Interviewer: The target is an acyl carrier protein from Actinomycetes: MNQAVNQVVISDKVVAVIAGMFETSPDLLEWDMRLVDDLGLDSTSALELLMRIEDETGIEFDDDTLEQRHFETVGSLVGYTLDQLKG

The starting nanobody, numbered sequentially along its chain, is: QVQLQESGGGLVQAGGSLRLSCAASGNISSLGSMGWYRQAPGKEREFVAGIVGVEYTGYADSVKGRFTISRDNAKNTVYLQMNSLKPEDTAVYYCAVMRARDKDSDEVVYYWGQGTQVTVSS

Here is the predicted structure of the unmutated complex.
């Protein structure tokens, strides 16, 4: 599986985790949808969200690179997760 | 049902440029991934470039630095800017909508376009 195909797989897994956690359909999520303001993310659910993404994708997040901006939107969290892939 | 329509193929001299476009008809979420594959005669179809969202791109090693994929989410259109073309780039280029929604499947191409011919002469 090439890198770009793997990116598609990882992106879809992150979207599915977000949809499941916030009790919505993956098809209703949009790239610009805000995790806090639109979906209701808080500090407790943020930790759970990260753990579920790591479990589903097998990617270990680097605490040194994780910043508040990565939790702004669905797209920013997908992007951060994809950045953790070794290319 | 989603249909993909490629355009922009043709004949170009080595070192030249072409820009391919692919318009998706139908309802595709802005989270849907799209890409380009190509197939030269007698060879298997191979990945060229993909885009997730609007910013996340990936390229085959043979095209890195020469090809650029981009996307307009409002129109479900993806583009492939092909620069510094080589005879080895000669192929039919296929647009693809890519989704990995089946947890038991490694299949990532959900819809294929019909293809557009790119021919690079020396």

All structures and binding outcomes here are computed predictions, not measurements.

The first mutant carries S29V, L31T and D106L. In the binder's CDR1, S29 grazes target D27 and L29, while L31 rests against target V15, L29, E30 and W31. D106 in CDR3 has no stable contact. What happens to binding?

Designer: It is predicted to weaken, so the starting design remains the incumbent. The mutant cannot be placed reliably on the target, which leaves no contacts to show which change is responsible.

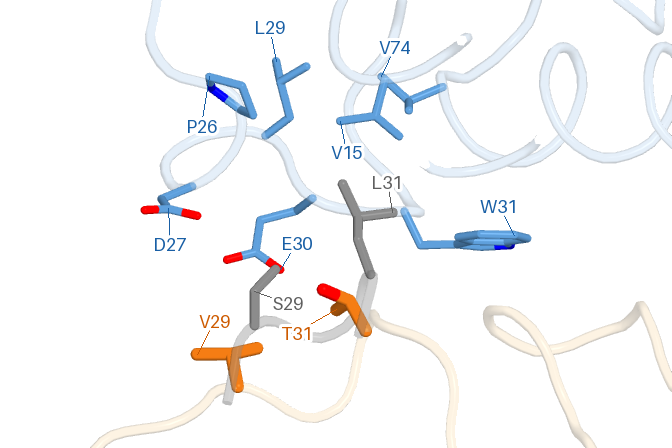
L31T and S29V overlaid on the earlier pose near target V15, D27, L29 and W31, with old side chains gray, new ones orange and target residues blue. The close-ups each come from a single predicted structure, whose polar contacts are dashed; the description keeps to bonds found in a majority of the models.

Interviewer: Next are S29E and S30N. Binder S29 lies by target D27, and S30 hydrogen-bonds to target E30. Better binder, worse or equivalent?

Designer: Worse, by prediction, and its pose is uncertain. A glutamate near the target's acidic D27 and E30 may be repelled, though disturbing the serine's hydrogen bond could also matter.

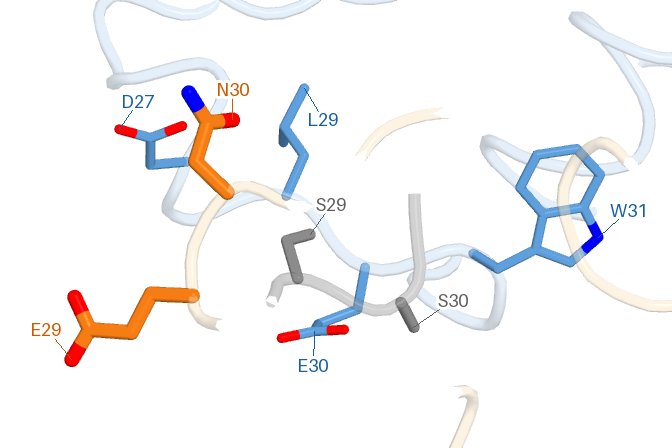
S29E and S30N overlaid on the earlier pose, with target D27, L29, E30 and W31.

Interviewer: Now L31T comes with V54P. L31 sits against the target patch around V15 and W31, while V54 in CDR2 has no regular partner. Does the nanobody bind better?

Designer: Yes, predicted binding goes up, and this becomes the incumbent. T31 keeps the leucine's partners, and P54 settles against target W31, G75 and V78. The pose shifts, bringing binder N73 to target W31 and breaking the bond from S30 to target E30. Proline's rigid, nonpolar ring plausibly suits this hydrophobic surface, but neither change is tested alone.

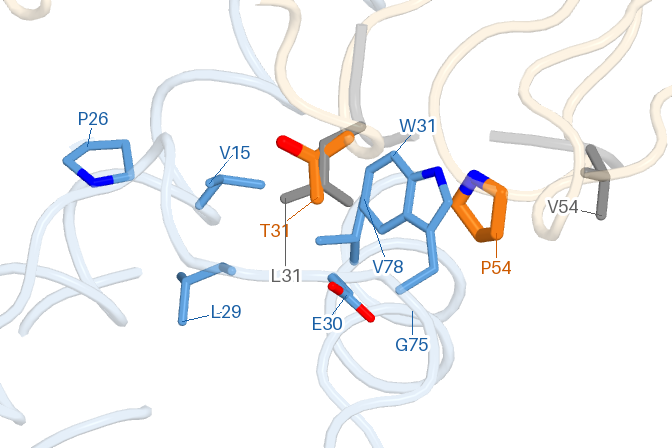
L31T and V54P with target V15, L29, E30, W31, G75 and V78.

Interviewer: Take V52R and A100P. V52 in CDR2 contacts target Q7 and V8. A100 in CDR3 touches target V9 and D12, and its backbone hydrogen-bonds to D12. Weaker or stronger?

Designer: Much weaker in the prediction, with no dependable pose. Arginine puts a long, charged chain where a compact valine fits, and proline has no backbone NH to donate a hydrogen bond. Either could account for the loss.

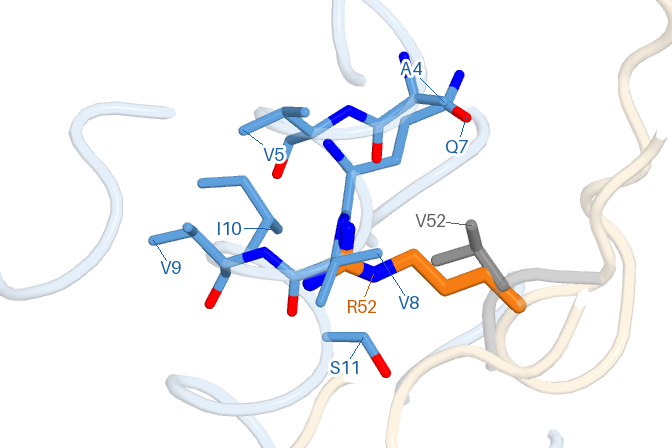
V52R overlaid on the earlier pose, with target A4, Q7, V8 and S11.

Interviewer: What about S29N, S30Y and V108M? S29 skims target P26, D27 and L29, S30 makes a backbone hydrogen bond to target W31, and V108 in CDR3 meets target V5 and V8. Harmful or helpful?

Designer: Harmful, the prediction suggests. N29 stays peripheral and M108 keeps the valine's partners. Y30 leans on target E30 in place of the bond to W31, so a bulky ring may suit this part of CDR1 poorly.

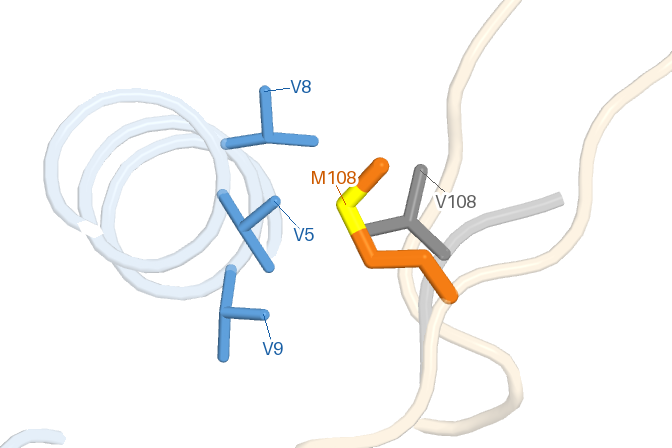
V108M with target V5, V8 and V9.

Interviewer: Then come T31I and K103Q. T31 touches target V15, L29, E30 and W31, and K103 in CDR3 only brushes target K13. What does this pair do?

Designer: Nothing notable; predicted binding holds steady and the incumbent stays. I31 has the same partners, Q103 just reaches target K13 and E56, and binder S30 and N73 lose their contacts with target W31. Isoleucine branches like threonine, which may let it fill the same space.

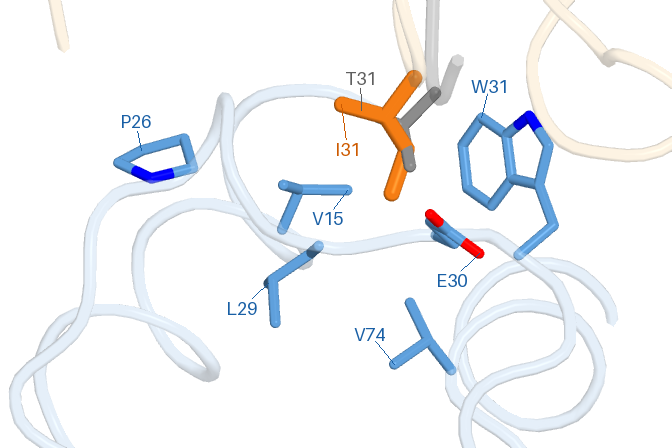
T31I with target V15, L29, E30 and W31.

Interviewer: How do you rate S29N with V52K? S29 is at the edge, near target P26, D27 and L29, and V52 lies against target Q7 and V8.

Designer: As a far worse binder by prediction, with no reliable placement. S29N also appears in an earlier mutant that keeps a pose, so suspicion falls on the lysine. Like arginine, it would probably bury a charge beside target V8.

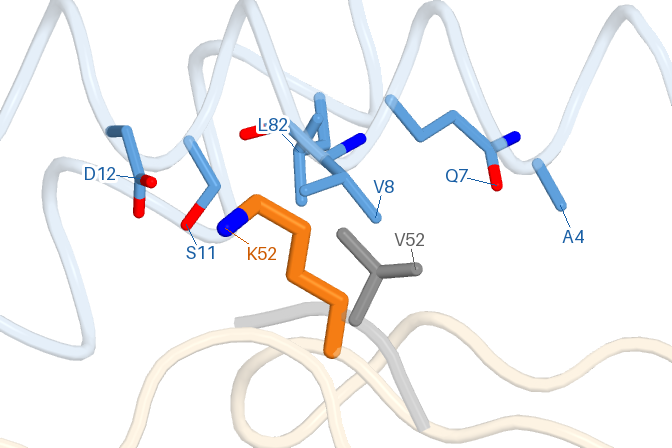
V52K overlaid on the earlier pose, with target Q7, V8, S11 and L82.

Interviewer: In CDR3 we have A100L and K103L. A100 contacts target V9 and D12, while K103 hardly reaches target K13. Does binding improve?

Designer: Yes, it is predicted to rise, and both leucines join the incumbent. L100 keeps the alanine's contacts, including the backbone bond, and adds target K13. L103 lies against target K13 and E56. Binder D106 gains a salt bridge to K13, while N73 leaves target W31. The leucines probably cover the hydrocarbon stem of the target's lysine, and removing a nearby positive charge may help too.

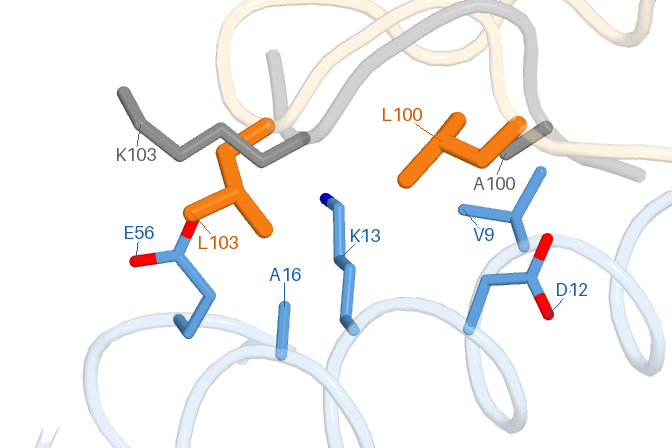
A100L and K103L with target V9, D12, K13, A16 and E56.

Interviewer: Consider G32A, Y56Q and G58Y. Neither glycine, in CDR1 or CDR2, has a lasting contact. Binder Y56 touches target G79 and L82, and hydrogen-bonds to target D83 and the G79 backbone. Weaker or stronger?

Designer: Stronger, as modelled, so all three carry forward. Q56 keeps only target L82, Y58 meets target Q7, and A32 still has no partner. Binder V52 gains target L82, while S29 eases off target D27 and V108 off V5. The new CDR2 packing may outweigh the lost hydrogen bonds, or alanine may steady CDR1. The contacts do not settle it.

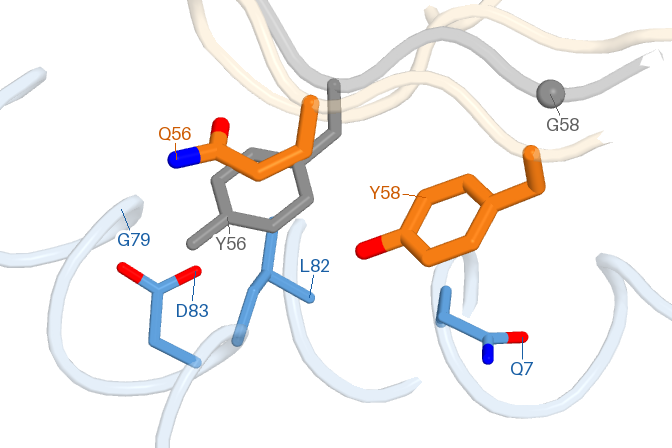
Y56Q and G58Y with target Q7, G79, L82 and D83.

Interviewer: This mutant has S29G, S30L and P54T. S29 grazes target P26 and D27, S30 hydrogen-bonds to the backbone of target L29, and P54 sits on target W31, G75 and V78. Do they hurt or help?

Designer: They hurt badly in the prediction, and no clear pose emerges. Leucine cannot make serine's side-chain hydrogen bond, and adding glycine while removing proline may loosen both loops.

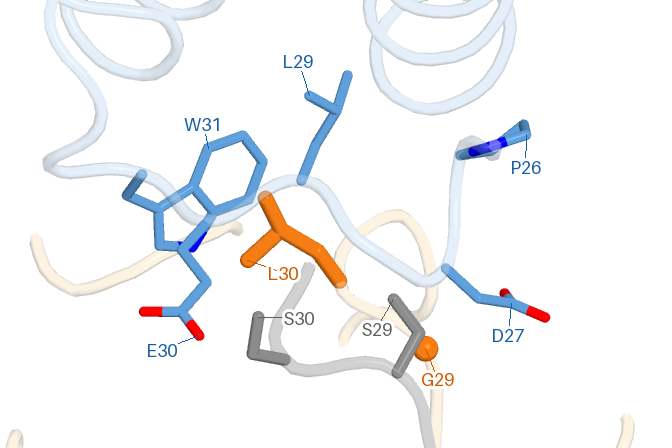
S29G and S30L overlaid on the earlier pose, with target P26, D27, L29 and E30.

Interviewer: G53F and Y59V are both in CDR2. G53 lies just within reach of target S11, W31, V78 and L82, and Y59 has no consistent contact. What is the effect?

Designer: Predicted binding weakens sharply, without a trustworthy pose. The glycine probably sits too close to the target to leave room for a phenyl ring, although losing Y59 could affect the nanobody's own structure.

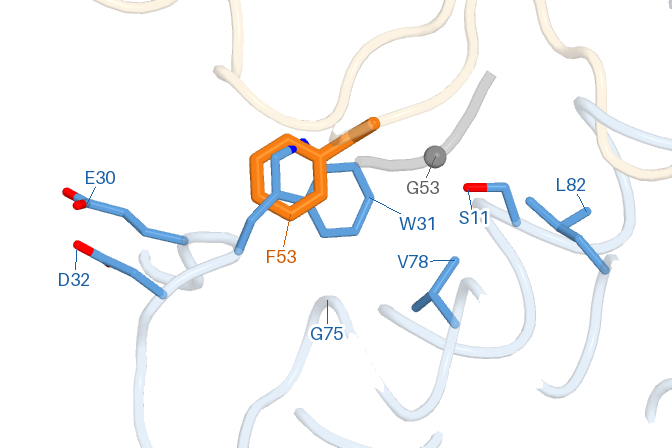
G53F overlaid on the earlier pose, with target S11, W31, V78 and L82.

Interviewer: Next, L100K and D106T. L100 rests on target V9, D12 and K13, and D106 forms the salt bridge with K13. Better, worse or equivalent?

Designer: Far worse, as computed, and the placement is unresolved. The pair adds a positive charge beside target K13 and removes the negative one that pairs with it, so repulsion is a plausible cause.

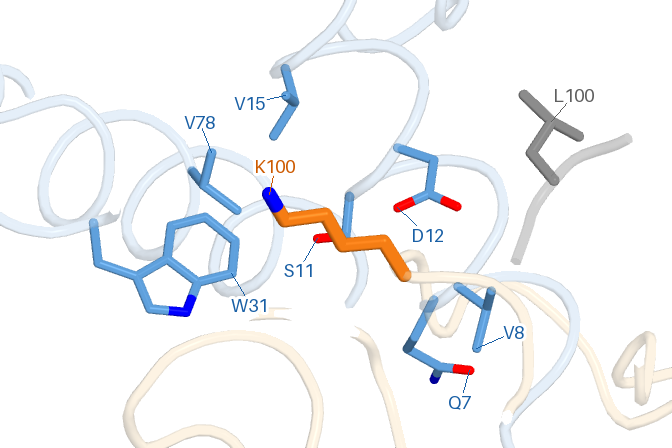
L100K overlaid on the earlier pose, with target V8, S11, D12 and V15.

Interviewer: L100W and D106L replace those same two partners of target K13. Does this mutant bind better?

Designer: No, it is expected to bind far worse, again with no secure pose. Tryptophan may be too large here, and leucine cannot form the salt bridge. Both mutants lose D106, so neither isolates what position 100 tolerates.

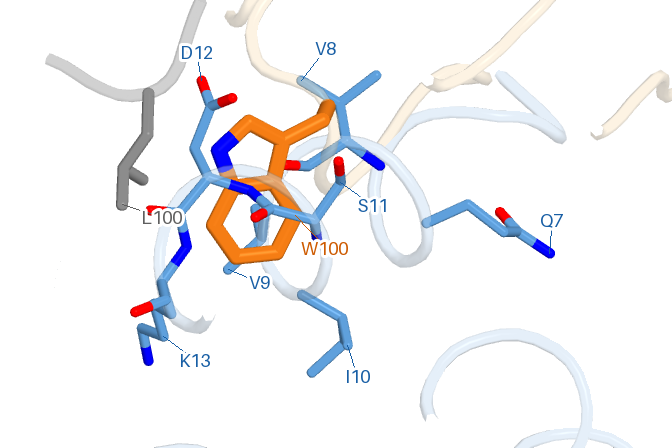
L100W overlaid on the earlier pose, with target V8, V9, D12 and K13.

Interviewer: Further along CDR3 are S105A and Y110N. S105 brushes target K13, and Y110 skims target N2 and V5. Weaker or stronger?

Designer: Neither, by prediction, so the incumbent is unchanged. The new residues make no persistent contact, and binder V108 regains target V5. The old side chains seem to contribute little.

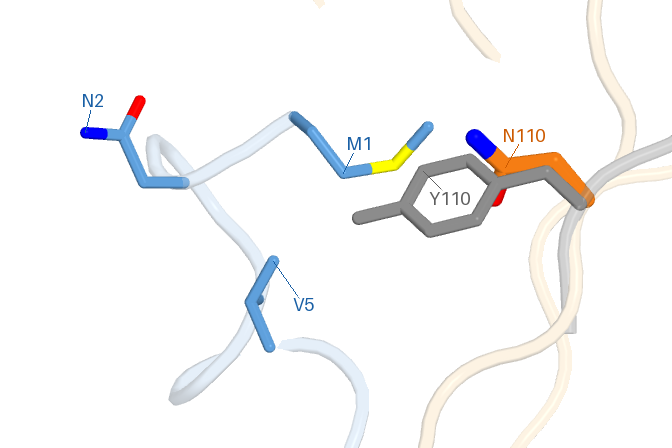
Y110N with target M1, N2 and V5.

Interviewer: Now Y110N is paired with G53S. Y110 is on the fringe by target N2 and V5, and G53 is close to target S11, W31, V78 and L82. Harmful or helpful?

Designer: Harmful to predicted binding. N110 has no partner and S53 touches target W31. Despite added CDR1 contacts, binder V52 loses target L82, and P54 loses target G75 and V78. Since Y110N is tolerated alongside S105A, the likelier cause is that even a serine nudges CDR2 off the target.

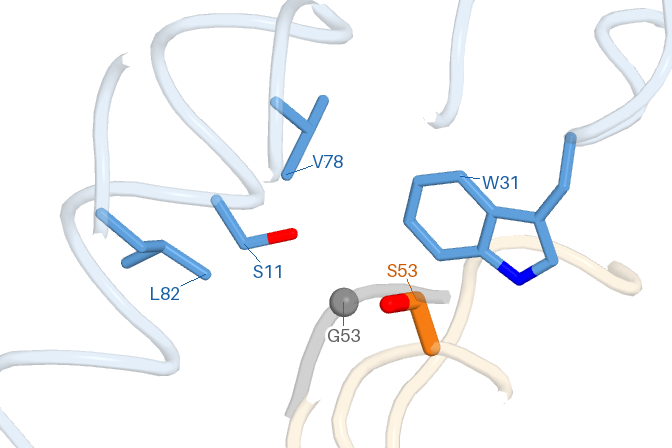
G53S with target S11, W31, V78 and L82.

Interviewer: What do G53Y, Q56Y and D106L do? G53 faces the patch around target W31, Q56 touches target L82, and D106 pairs with target K13.

Designer: They greatly weaken modelled binding. The pose shifts, with Y53 making a backbone hydrogen bond to target W31 and Y56 meeting target Q7. CDR1 gains contacts, but the salt bridge is gone, binder V52 loses target Q7 and L82, and framework F47 loses target A4. Crowding at 53 and the missing charge may both contribute.

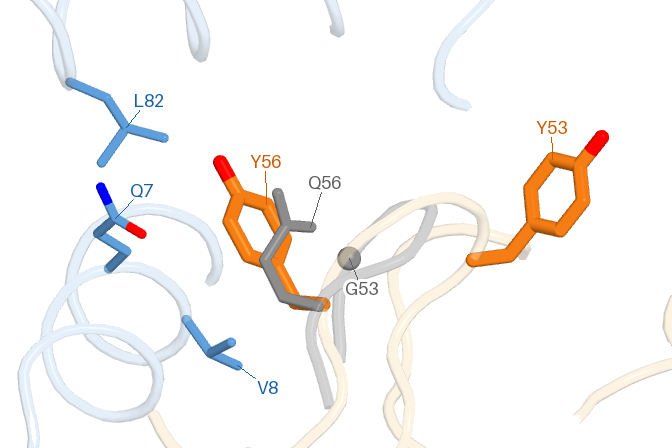
Q56Y and G53Y, with the old binder overlaid on the new pose, beside target Q7, V8 and L82.

Interviewer: T31D and Y110D add two aspartates. T31 contacts target V15, E30 and W31, while Y110 only grazes target N2 and V5. How does this mutant compare?

Designer: It is a far worse binder in the prediction. D31 keeps only target W31, and D110 has no stable partner. Binder R99 loses its salt bridge to target D12, and L100 and L103 both leave target K13. A carboxylate probably fits poorly between the target's nonpolar V15 and acidic E30, though D110 may share the blame.

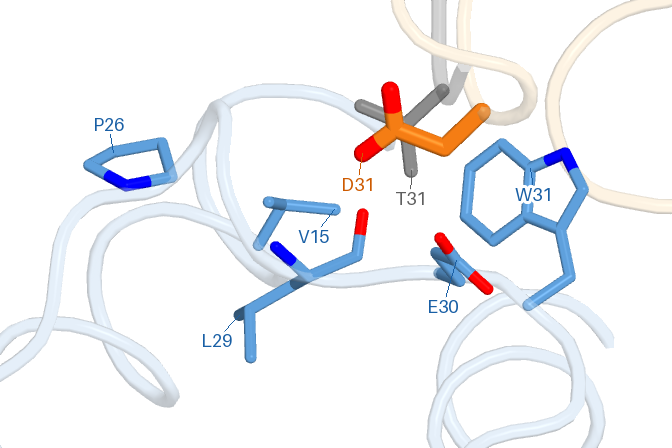
T31D with target V15, L29, E30 and W31.

Interviewer: Take Y58N and L100M. Y58 lies against target Q7, and L100 against target V9, D12 and K13. Is binding any better?

Designer: No, it is predicted to be worse. N58 hydrogen-bonds to target Q7 and touches target A4, and M100 keeps the leucine's contacts. Binder V52 loses target L82 and L103 loses target E56, while D106 and V108 gain contacts. That mixed picture gives no clear explanation.

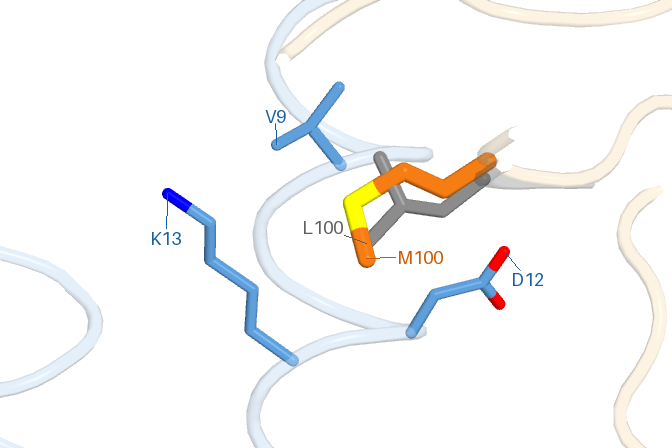
L100M with target V9, D12 and K13.

Interviewer: And V52A with P54D? V52 meets target Q7, V8 and L82, and P54 meets target W31, G75 and V78. Weaker or stronger?

Designer: Much weaker, as predicted, with no convincing pose. Alanine probably leaves a gap, and aspartate would press a charge against a largely nonpolar patch.

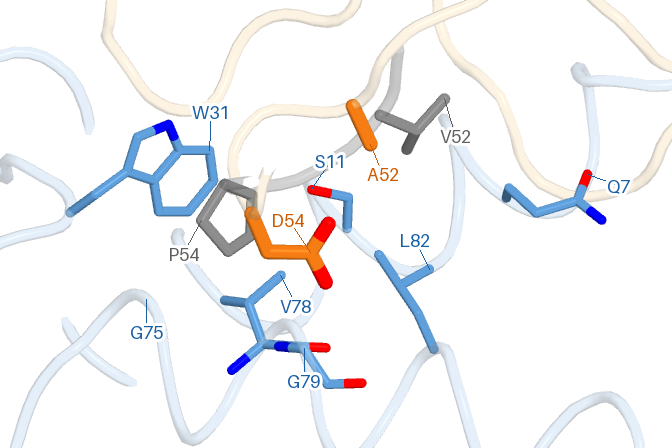
V52A and P54D overlaid on the earlier pose, with target Q7, W31, G75, V78 and L82.

Interviewer: Which design comes out best overall?

Designer: The incumbent carrying L31T, G32A, V54P, Y56Q, G58Y, A100L and K103L. It is predicted to bind far better than the start, with moderate confidence in its interface. Its sequence is: QVQLQESGGGLVQAGGSLRLSCAASGNISSTASMGWYRQAPGKEREFVAGIVGPEQTYYADSVKGRFTISRDNAKNTVYLQMNSLKPEDTAVYYCAVMRLRDLDSDEVVYYWGQGTQVTVSS

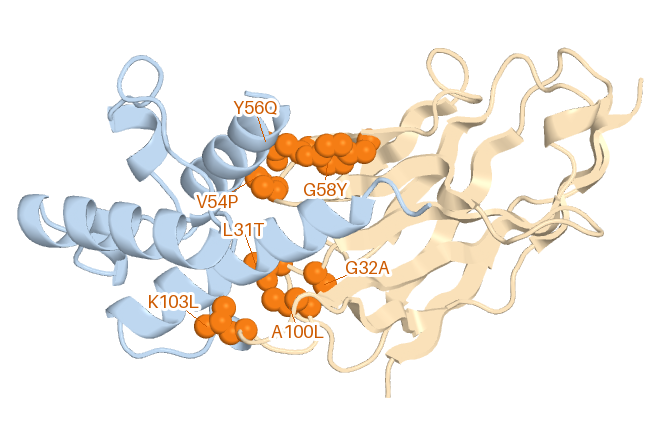
The whole final complex, with the target pale blue, the binder pale orange and side chains that differ from the start as orange spheres.

Interviewer: So what does this target want from a binder?

Designer: The predictions favor a compact, nonpolar CDR2, with V52 against target Q7, V8 and L82, glycine at 53, and P54 against target W31, G75 and V78. Binder Q56 and Y58 flank that patch. In CDR3 they favor leucines at 100 and 103 around target K13, with salt bridges from R99 to target D12 and from D106 to K13. In CDR1 they favor a small hydrogen-bonding residue at 30 and an uncharged one, such as threonine or isoleucine, at 31. Positions 105 and 110 seem to matter less.

They disfavor charges at 31, 52 and 54, added bulk at 53, proline at 100 and the loss of D106. Every mutant combines changes, so these preferences for single positions remain inferences.